The target is U3 small nucleolar ribonucleoprotein protein IMP3 from Laurasiatheria.

Target sequence: MVRKLKFHEQKLLKQVDFLNWEVTDHNLHELRVLRRYRLQRREDYTRYNQLSRAVRELARRLRDLPERDPFRVRASAALLDKLYALGLVPTRGSLELCDFVTASSFCRRRLPTVLLKLRMAQHLQAAVAFVEQGHVRVGPDVVTDPAFLVTRSMEDFVTWVDSSKIKRHVLEYNEERDDFDLEA

Starting minibinder sequence: SVEEEFEALQAENEAFLAADRRLDRALREGGARADWAEYRRYDPDASLEGIRDFLRRLLDIVRRYQALRR

Backbone model:
Amino acid sequence: MVRKLKFHEQKLLKQVDFLNWEVTDHNLHELRVLRRYRLQRREDYTRYNQLSRAVRELARRLRDLPERDPFRVRASAALLDKLYALGLVPTRGSLELCDFVTASSFCRRRLPTVLLKLRMAQHLQAAVAFVEQGHVRVGPDVVTDPAFLVTRSMEDFVTWVDSSKIKRHVLEYNEERDDFDLEA
Amino acid sequence: SVEEEFEALQAENEAFLAADRRLDRALREGGARADWAEYRRYDPDASLEGIRDFLRRLLDIVRRYQALRR
């Protein structure tokens, strides 16, 4: 026997639907980030997200202090210098830059994502494969962990291990060709 | 004290930034492998742990400083 739902029962179903929808949207956002940046471990997203929240809370608290407070000046510089060195902010200019630090900011510092930024790979799936196969060097060392975070200083020293075959393929693929490079 | 804790944290942060500056200088001048090895001791989890420790300690210091100003 089917009965018509009462008003409060309909309201409860809508509330449940909102809760399920919000959980689903949160899960979709996490999955979207994991797929976009090709994260192998979900806990990395959680860790990046927790760190980004801490950065934004620090910025908020520092802004609550008077602008001329010597402690605010020193603590702000310490925070911004650290974030800048890690490549999470573009400059050391202001605390407002900290508000833009997100889990995606950390994801963009992952080695495969940096390979894309440097135009050493056409798409991220290829970049992850290159790293895992041991084709990528950071300075003198081969790095095979796709979760390796590249600092601002390290970016200039990301190179290929096998300079003959993969370098030629990447140069041809990016249409940045030099006759001398191809002859080698 | 709050100030002593901040100075200790800043000293650790300056050590990292100094290693970063030495790396940048060495690589521009022909690269010293020893400087690279010192910098490469961080792995992603240890690097994230270092970032987390820095942020946690700085946040605690800032919270306590704010309380003292009242």

All structures and effects described here come from computation, and none has been measured by experiment.

The first variant is Gln10→Glu + Asn13→Leu, in binder helix 1, where Gln10 only grazes target Ala78 and Asn13 grazes Ala78 and Lys82. Predicted binding is improved, and this variant becomes the current lead. Glu10 forms a salt bridge with target Arg74, while binder Glu7 loses its own. Leu13 packs against Ala78 and Lys82, probably because a nonpolar side chain suits the alanine methyl and the lysine's hydrocarbon stem. Either substitution could account for the gain.

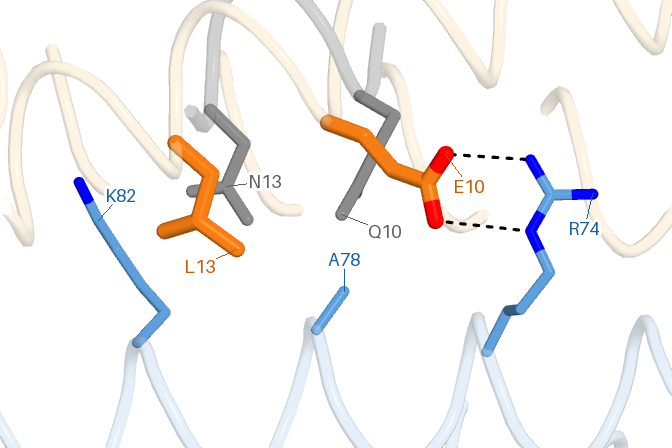
Gln10→Glu and Asn13→Leu, with old side chains in gray, new ones in orange and target Arg74, Ala78 and Lys82 in blue. In every panel, a dashed line is a polar contact in that particular model; the text follows the consensus of the predictions, so the two can differ.

Glu3→Gln + Phe6→His alters the start of helix 1, where Glu3 pairs with target Arg74 and Phe6 rests on Phe71, Arg74 and Ala75. The change is predicted to be strongly deleterious. Neither new residue holds a steady contact, and the binder shifts, moving its Leu13 toward target Phe71. The smaller, more polar histidine may be unable to anchor this end of the helix, though a charge is lost too.

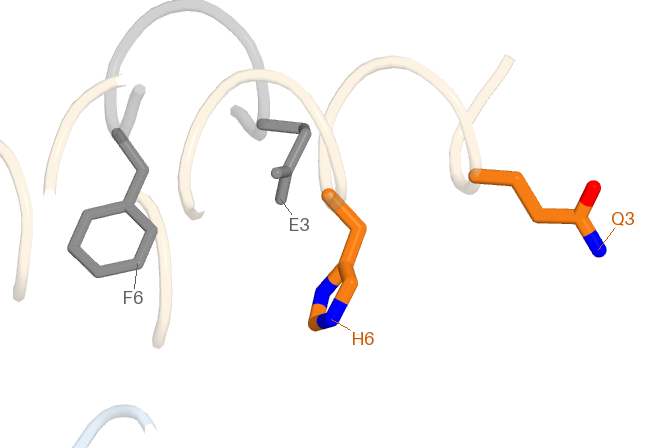
Glu3→Gln and Phe6→His, with the previous binder superimposed on the new pose.

Phe6→Leu + Phe54→Arg replaces the same ring along with one in binder helix 3 that lies against target Leu79 and Lys82. Predicted binding is greatly reduced. Leu6 makes no lasting contact, Arg54 puts a positive charge beside Lys82, and the binder again moves. Both lost nonpolar packing and repulsion plausibly contribute.

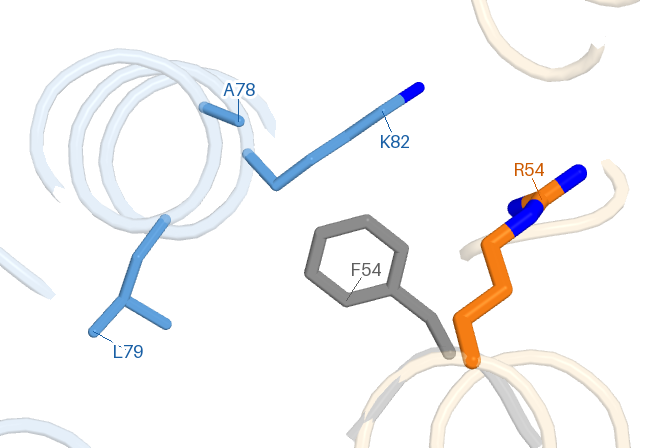
Phe54→Arg with target Ala78, Leu79 and Lys82.

In Phe6→Met + Glu7→Ile, the ring covering target Phe71, Arg74 and Ala75 is exchanged together with a neighbor that only brushes Arg74. This is expected to reduce affinity. Neither replacement engages the target, and in the shifted pose binder Glu3 and Glu10 lose their salt bridges to Arg74. Hydrophobicity alone seems insufficient at position 6, where a flat ring may matter.

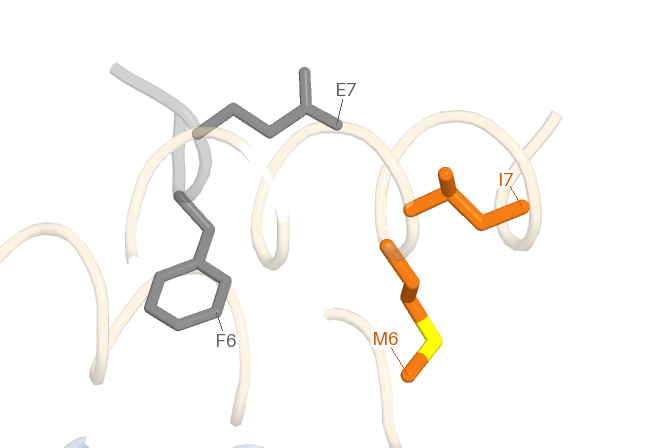
Phe6→Met and Glu7→Ile, with the previous binder overlaid on the new pose.

Glu7→Met + Leu17→Glu combines that marginal position with a helix 1 leucine that packs against target Asp81. Predicted binding is reduced. Met7 stays at the fringe of Arg74, whereas Glu17 brings a carboxylate close to Asp81. Trading packing for charge repulsion is the likelier cause.

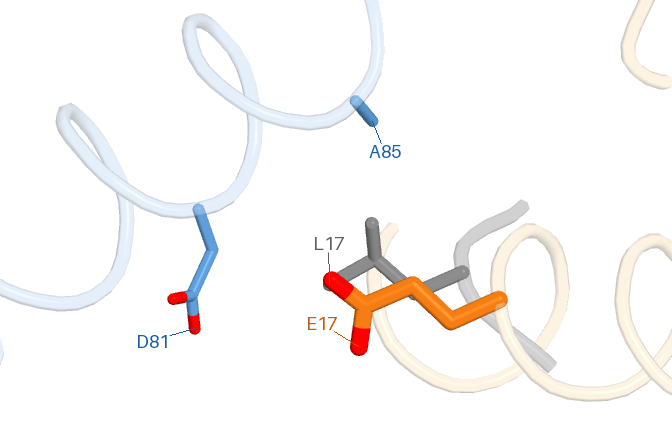
Leu17→Glu with target Asp81 and Ala85.

Leu58→Trp + Leu59→Tyr enlarges adjacent residues in binder helix 3. Binder Leu58 touches the target's Leu58 and Leu79, and binder Leu59 touches the target's Glu57 and Leu58. The pair is expected to reduce affinity sharply. Trp58 now lies on Ala75 and Ala78, while Tyr59 packs against and hydrogen-bonds to Arg61. Both have left the target's leucines, which suggests that the rings are too bulky for this closely fitted surface.

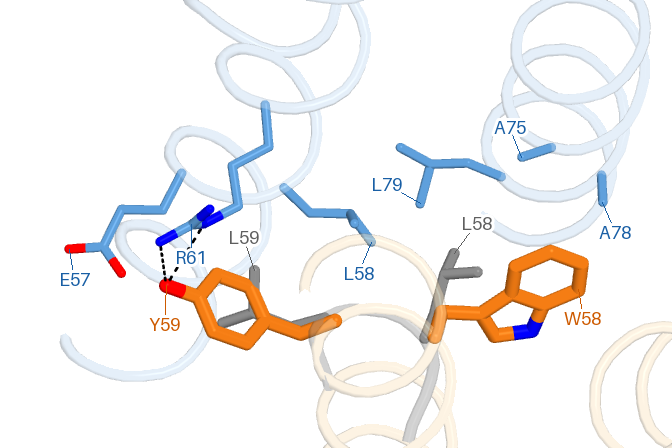
Leu58→Trp and Leu59→Tyr among target Glu57, Leu58, Arg61, Ala75, Ala78 and Leu79.

Asp43→Arg + Asp45→Thr falls at the end of binder helix 2, where Asp43 skims target Met154 and Asp45 makes a backbone hydrogen bond with Lys82. The variant is predicted to be beneficial and is carried forward as the current lead. Arg43 forms a salt bridge with target Asp141 and packs on Phe148, while Thr45 retains the backbone bond. A long cationic side chain able to reach both an acid and a ring is the most evident explanation, although its effect is not isolated.

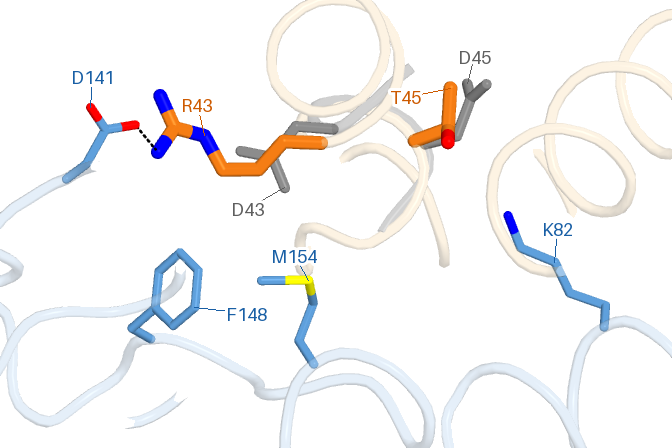
Asp43→Arg and Asp45→Thr with target Lys82, Asp141, Phe148 and Met154.

Leu48→Val + Gln66→Glu changes both ends of helix 3. Leu48 contacts target Arg47, Tyr48, Leu51 and Leu149, and Gln66 hydrogen-bonds to Arg61, including its backbone. Predicted binding is essentially unchanged, so the current lead stands. Val48 reaches only Arg47 and Tyr48, and Glu66 swaps the hydrogen bonds for a salt bridge to Arg61. The effects may each be small, or they may cancel.

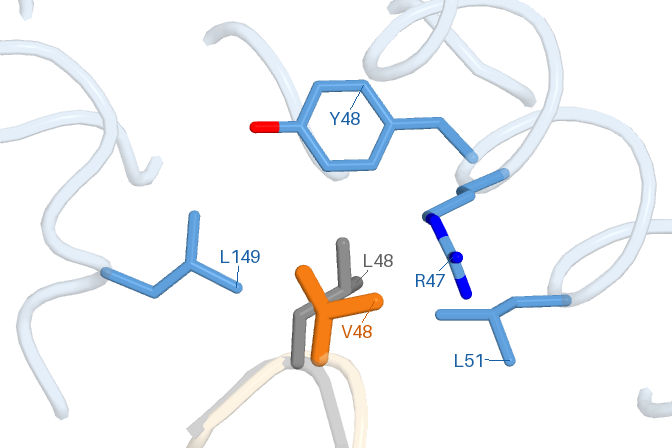
Leu48→Val with target Arg47, Tyr48, Leu51 and Leu149.

Ala34→Val + Gln66→Glu pairs the same substitution opposite target Arg61 with one at a binder loop residue that has no steady contact. The combination is predicted to be neutral. Val34 picks up target Phe157, and Glu66 again pairs with Arg61. The salt bridge appears to be worth about as much as the hydrogen bonds it replaces, and the added loop contact brings no evident benefit.

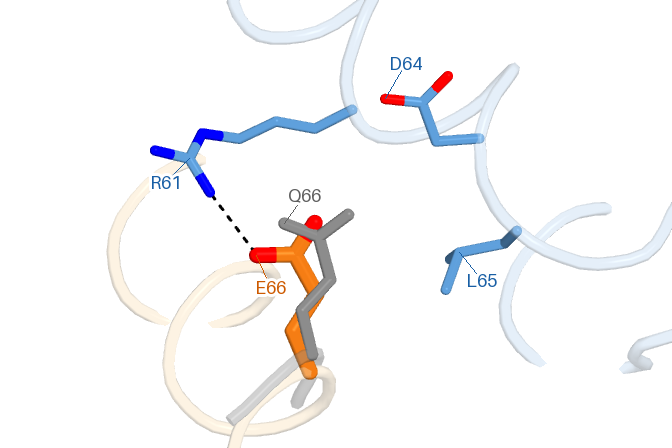
Gln66→Glu with target Arg61, Asp64 and Leu65.

Asp24→Glu + Leu48→Val lengthens a helix 1 acid lying near target Asp156 and shortens the leucine beside Arg47, Tyr48, Leu51 and Leu149. Predicted binding stays about the same. Glu24 escapes the like-charge contact and only brushes Ser153, while Val48 loses just Leu51. The repulsion is perhaps mild, and position 48 seems to tolerate a smaller aliphatic residue.

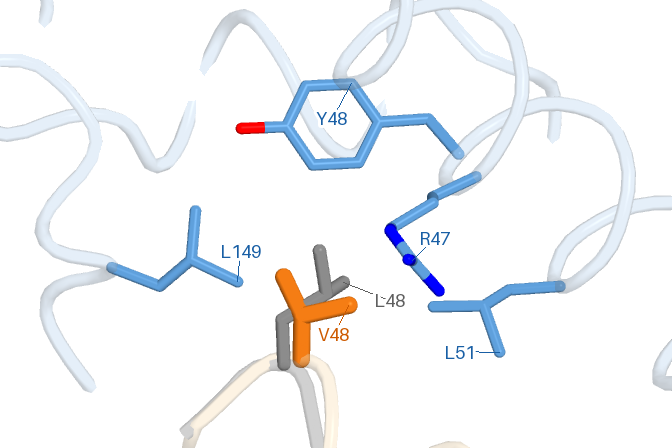
Leu48→Val beside target Arg47, Tyr48, Leu51 and Leu149.

Leu17→Tyr + Val62→Tyr replaces the helix 1 leucine on target Asp81 and a helix 3 valine nestled among target Leu58, Arg61, Leu62 and Phe71. The substitutions are predicted to be deleterious. Tyr17 keeps its packing on Asp81, hydrogen-bonds to that residue's backbone and reaches Ala85. Tyr62 retains Arg61 and Phe71 but exchanges the target's Leu58 and Leu62 for Leu65. A ring probably fits the valine's niche poorly, though Tyr17 may share responsibility.

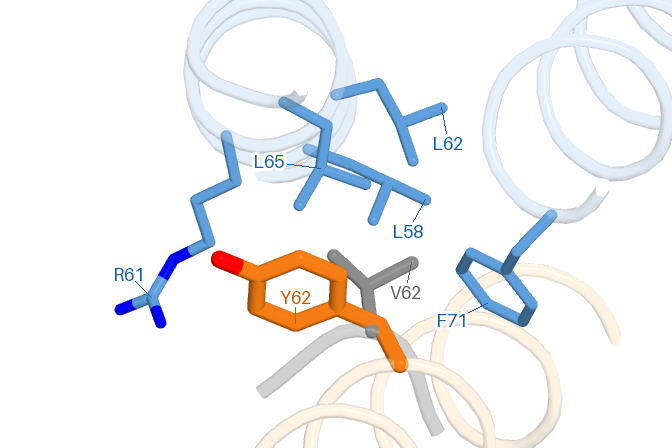
Val62→Tyr with target Leu58, Arg61, Leu62, Leu65 and Phe71.

Leu48→Val + Arg63→Ala trims the leucine on target Arg47, Tyr48, Leu51 and Leu149, plus a helix 3 arginine that pairs with Glu57 but also sits against the like-charged Arg61. Predicted binding is effectively unchanged. Val48 keeps Arg47 and Tyr48, and Ala63 scarcely reaches Arg61. Attraction and repulsion may roughly balance for Arg63, making it dispensable.

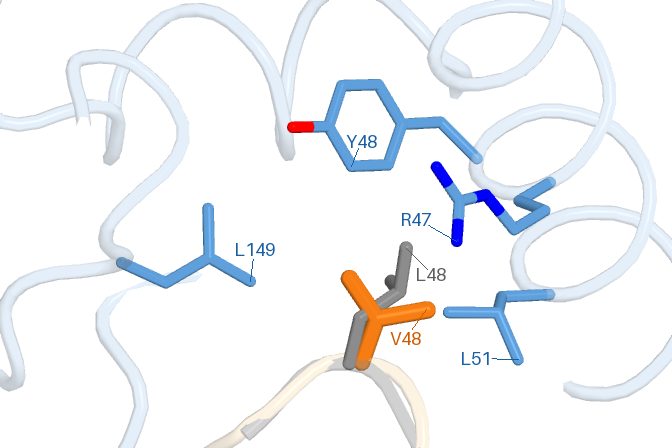
Leu48→Val facing target Arg47, Tyr48, Leu51 and Leu149.

Glu3→His + Glu7→Leu removes helix 1 acids near target Arg74, which Glu3 bridges and Glu7 only skirts. The result is predicted to be neutral. His3 has no stable contact and Leu7 remains peripheral. Binder Glu10 probably supplies enough countercharge for Arg74. This tolerance points to Phe6 as the costly loss in the earlier variants that replaced it alongside Glu3 or Glu7.

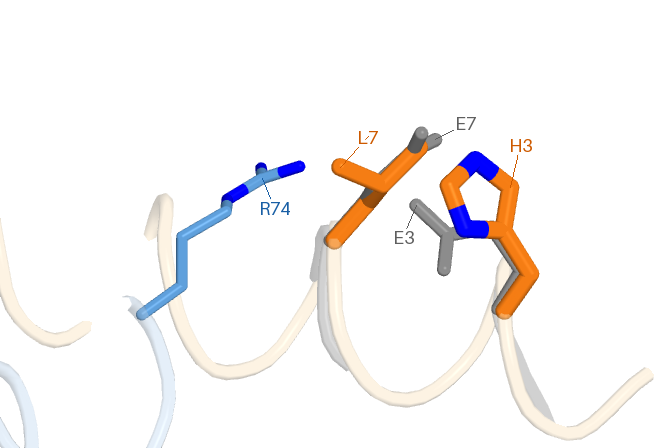
Glu3→His and Glu7→Leu near target Arg74.

Leu59→Met + Gln66→Asp concerns the helix 3 leucine on target Glu57 and Leu58 and the glutamine hydrogen-bonded to Arg61. No appreciable change in affinity is expected. Met59 preserves the leucine's contacts and adds Arg61, while the shorter Asp66 leaves Arg61 and touches Leu65. Flexible methionine seems an adequate stand-in for leucine, and the hydrogen bonds at position 66 look nonessential.

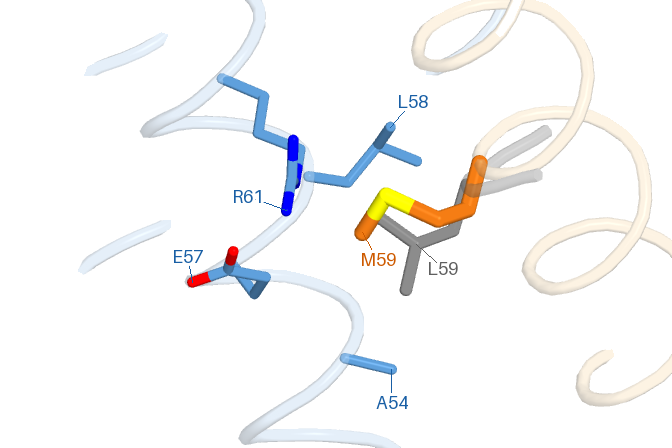
Leu59→Met with target Ala54, Glu57, Leu58 and Arg61.

Arg40→Glu + Leu59→Arg changes a helix 2 arginine that packs on target Pro140 and pairs with Asp141, together with the leucine on target Glu57 and Leu58. Predicted binding is reduced. Glu40 faces Asp141 with the same charge, and Arg59 hardly contacts target Leu58 and forms no bridge to Glu57. The charge reversal and the lost nonpolar contact are both credible causes.

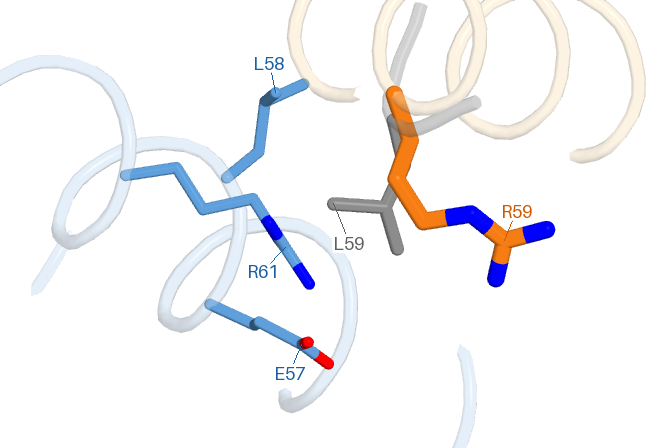
Leu59→Arg with target Glu57, Leu58 and Arg61.

In Leu55→Met + Tyr65→Asn, both in helix 3, the leucine packs on target Leu51, Ala54 and Val55, and the tyrosine lies against Leu65, Asp69 and Phe71, hydrogen-bonding to Asp69. The variant is predicted to be neutral. Met55 gives up Ala54 but extends to Leu79 and Leu83, whereas Asn65 keeps only Phe71. The methionine's longer reach may offset the missing ring, so Tyr65 cannot be assumed expendable.

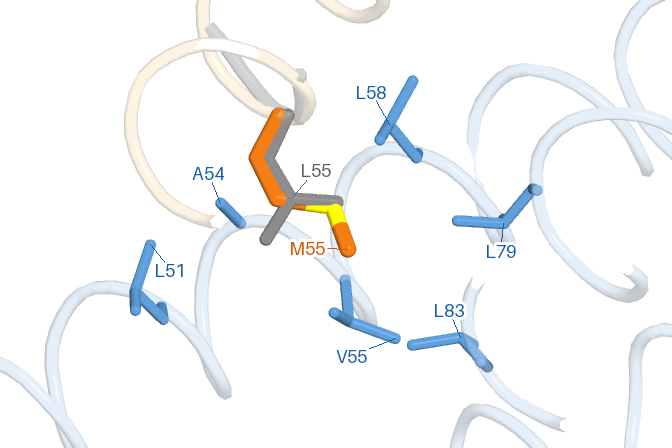
Leu55→Met with target Leu51, Ala54, Val55, Leu58, Leu79 and Leu83.

Glu3→Asp + Phe6→Pro shortens the helix 1 acid paired with target Arg74 and replaces the ring on Phe71, Arg74 and Ala75. This is expected to reduce affinity. Neither new residue keeps a steady contact, and binder Leu13 leaves target Ala78 and Lys82 for Phe71. As with the other replacements of Phe6, an anchor appears to be lost, and proline may also disturb the helix.

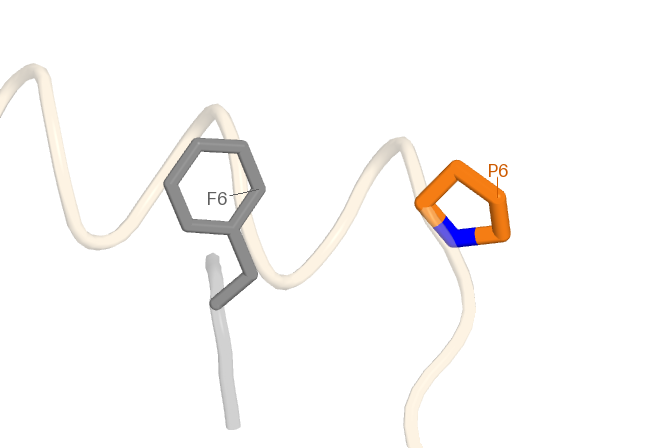
Phe6→Pro, with the previous binder superimposed on the new pose.

The best design overall carries Gln10→Glu + Asn13→Leu + Asp43→Arg + Asp45→Thr. Its predicted binding is greatly improved over the starting design, and its interface is modelled with confidence.

Final sequence: SVEEEFEALEAELEAFLAADRRLDRALREGGARADWAEYRRYRPTASLEGIRDFLRRLLDIVRRYQALRR

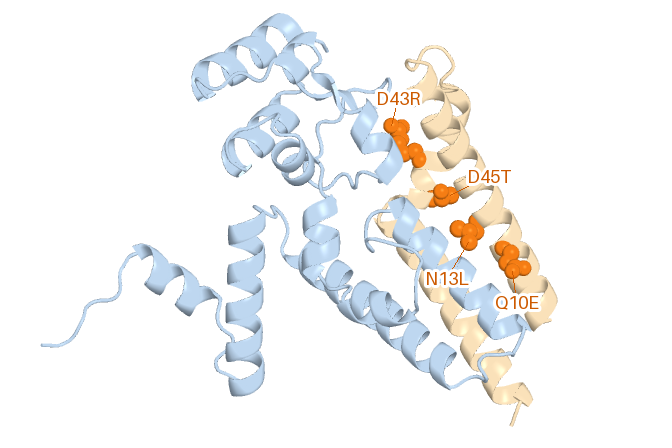
The whole final complex, with the target in pale blue, the binder in pale orange and side chains that differ from the start as orange spheres.

The predictions favor a binder that covers the target's nonpolar helical surface closely and matches the charges around it, although every inference rests on paired substitutions. In binder helix 1, they favor phenylalanine at position 6 against target Phe71, Arg74 and Ala75, glutamate at 10 for Arg74, and leucine at 13 over Ala78 and Lys82. In helix 2, they favor arginines at 40 and 43 facing target Asp141, with threonine at 45 keeping the backbone bond to Lys82. In helix 3, they favor phenylalanine at 54 on target Leu79 and Lys82, and modestly sized aliphatic residues around target Leu58: leucine at 58, leucine or methionine at 59, and valine at 62.

Binder positions 3, 7, 24, 34, 48, 63 and 66 appear tolerant of the neutral substitutions tried, without a predicted gain. The predictions argue against replacing binder Phe6, putting bulky aromatics at 58, 59 or 62, or placing arginine at 59. They also disfavor introducing like charges, whether an acid at 17 beside target Asp81, an acid at 40 beside Asp141 or a base at 54 beside Lys82.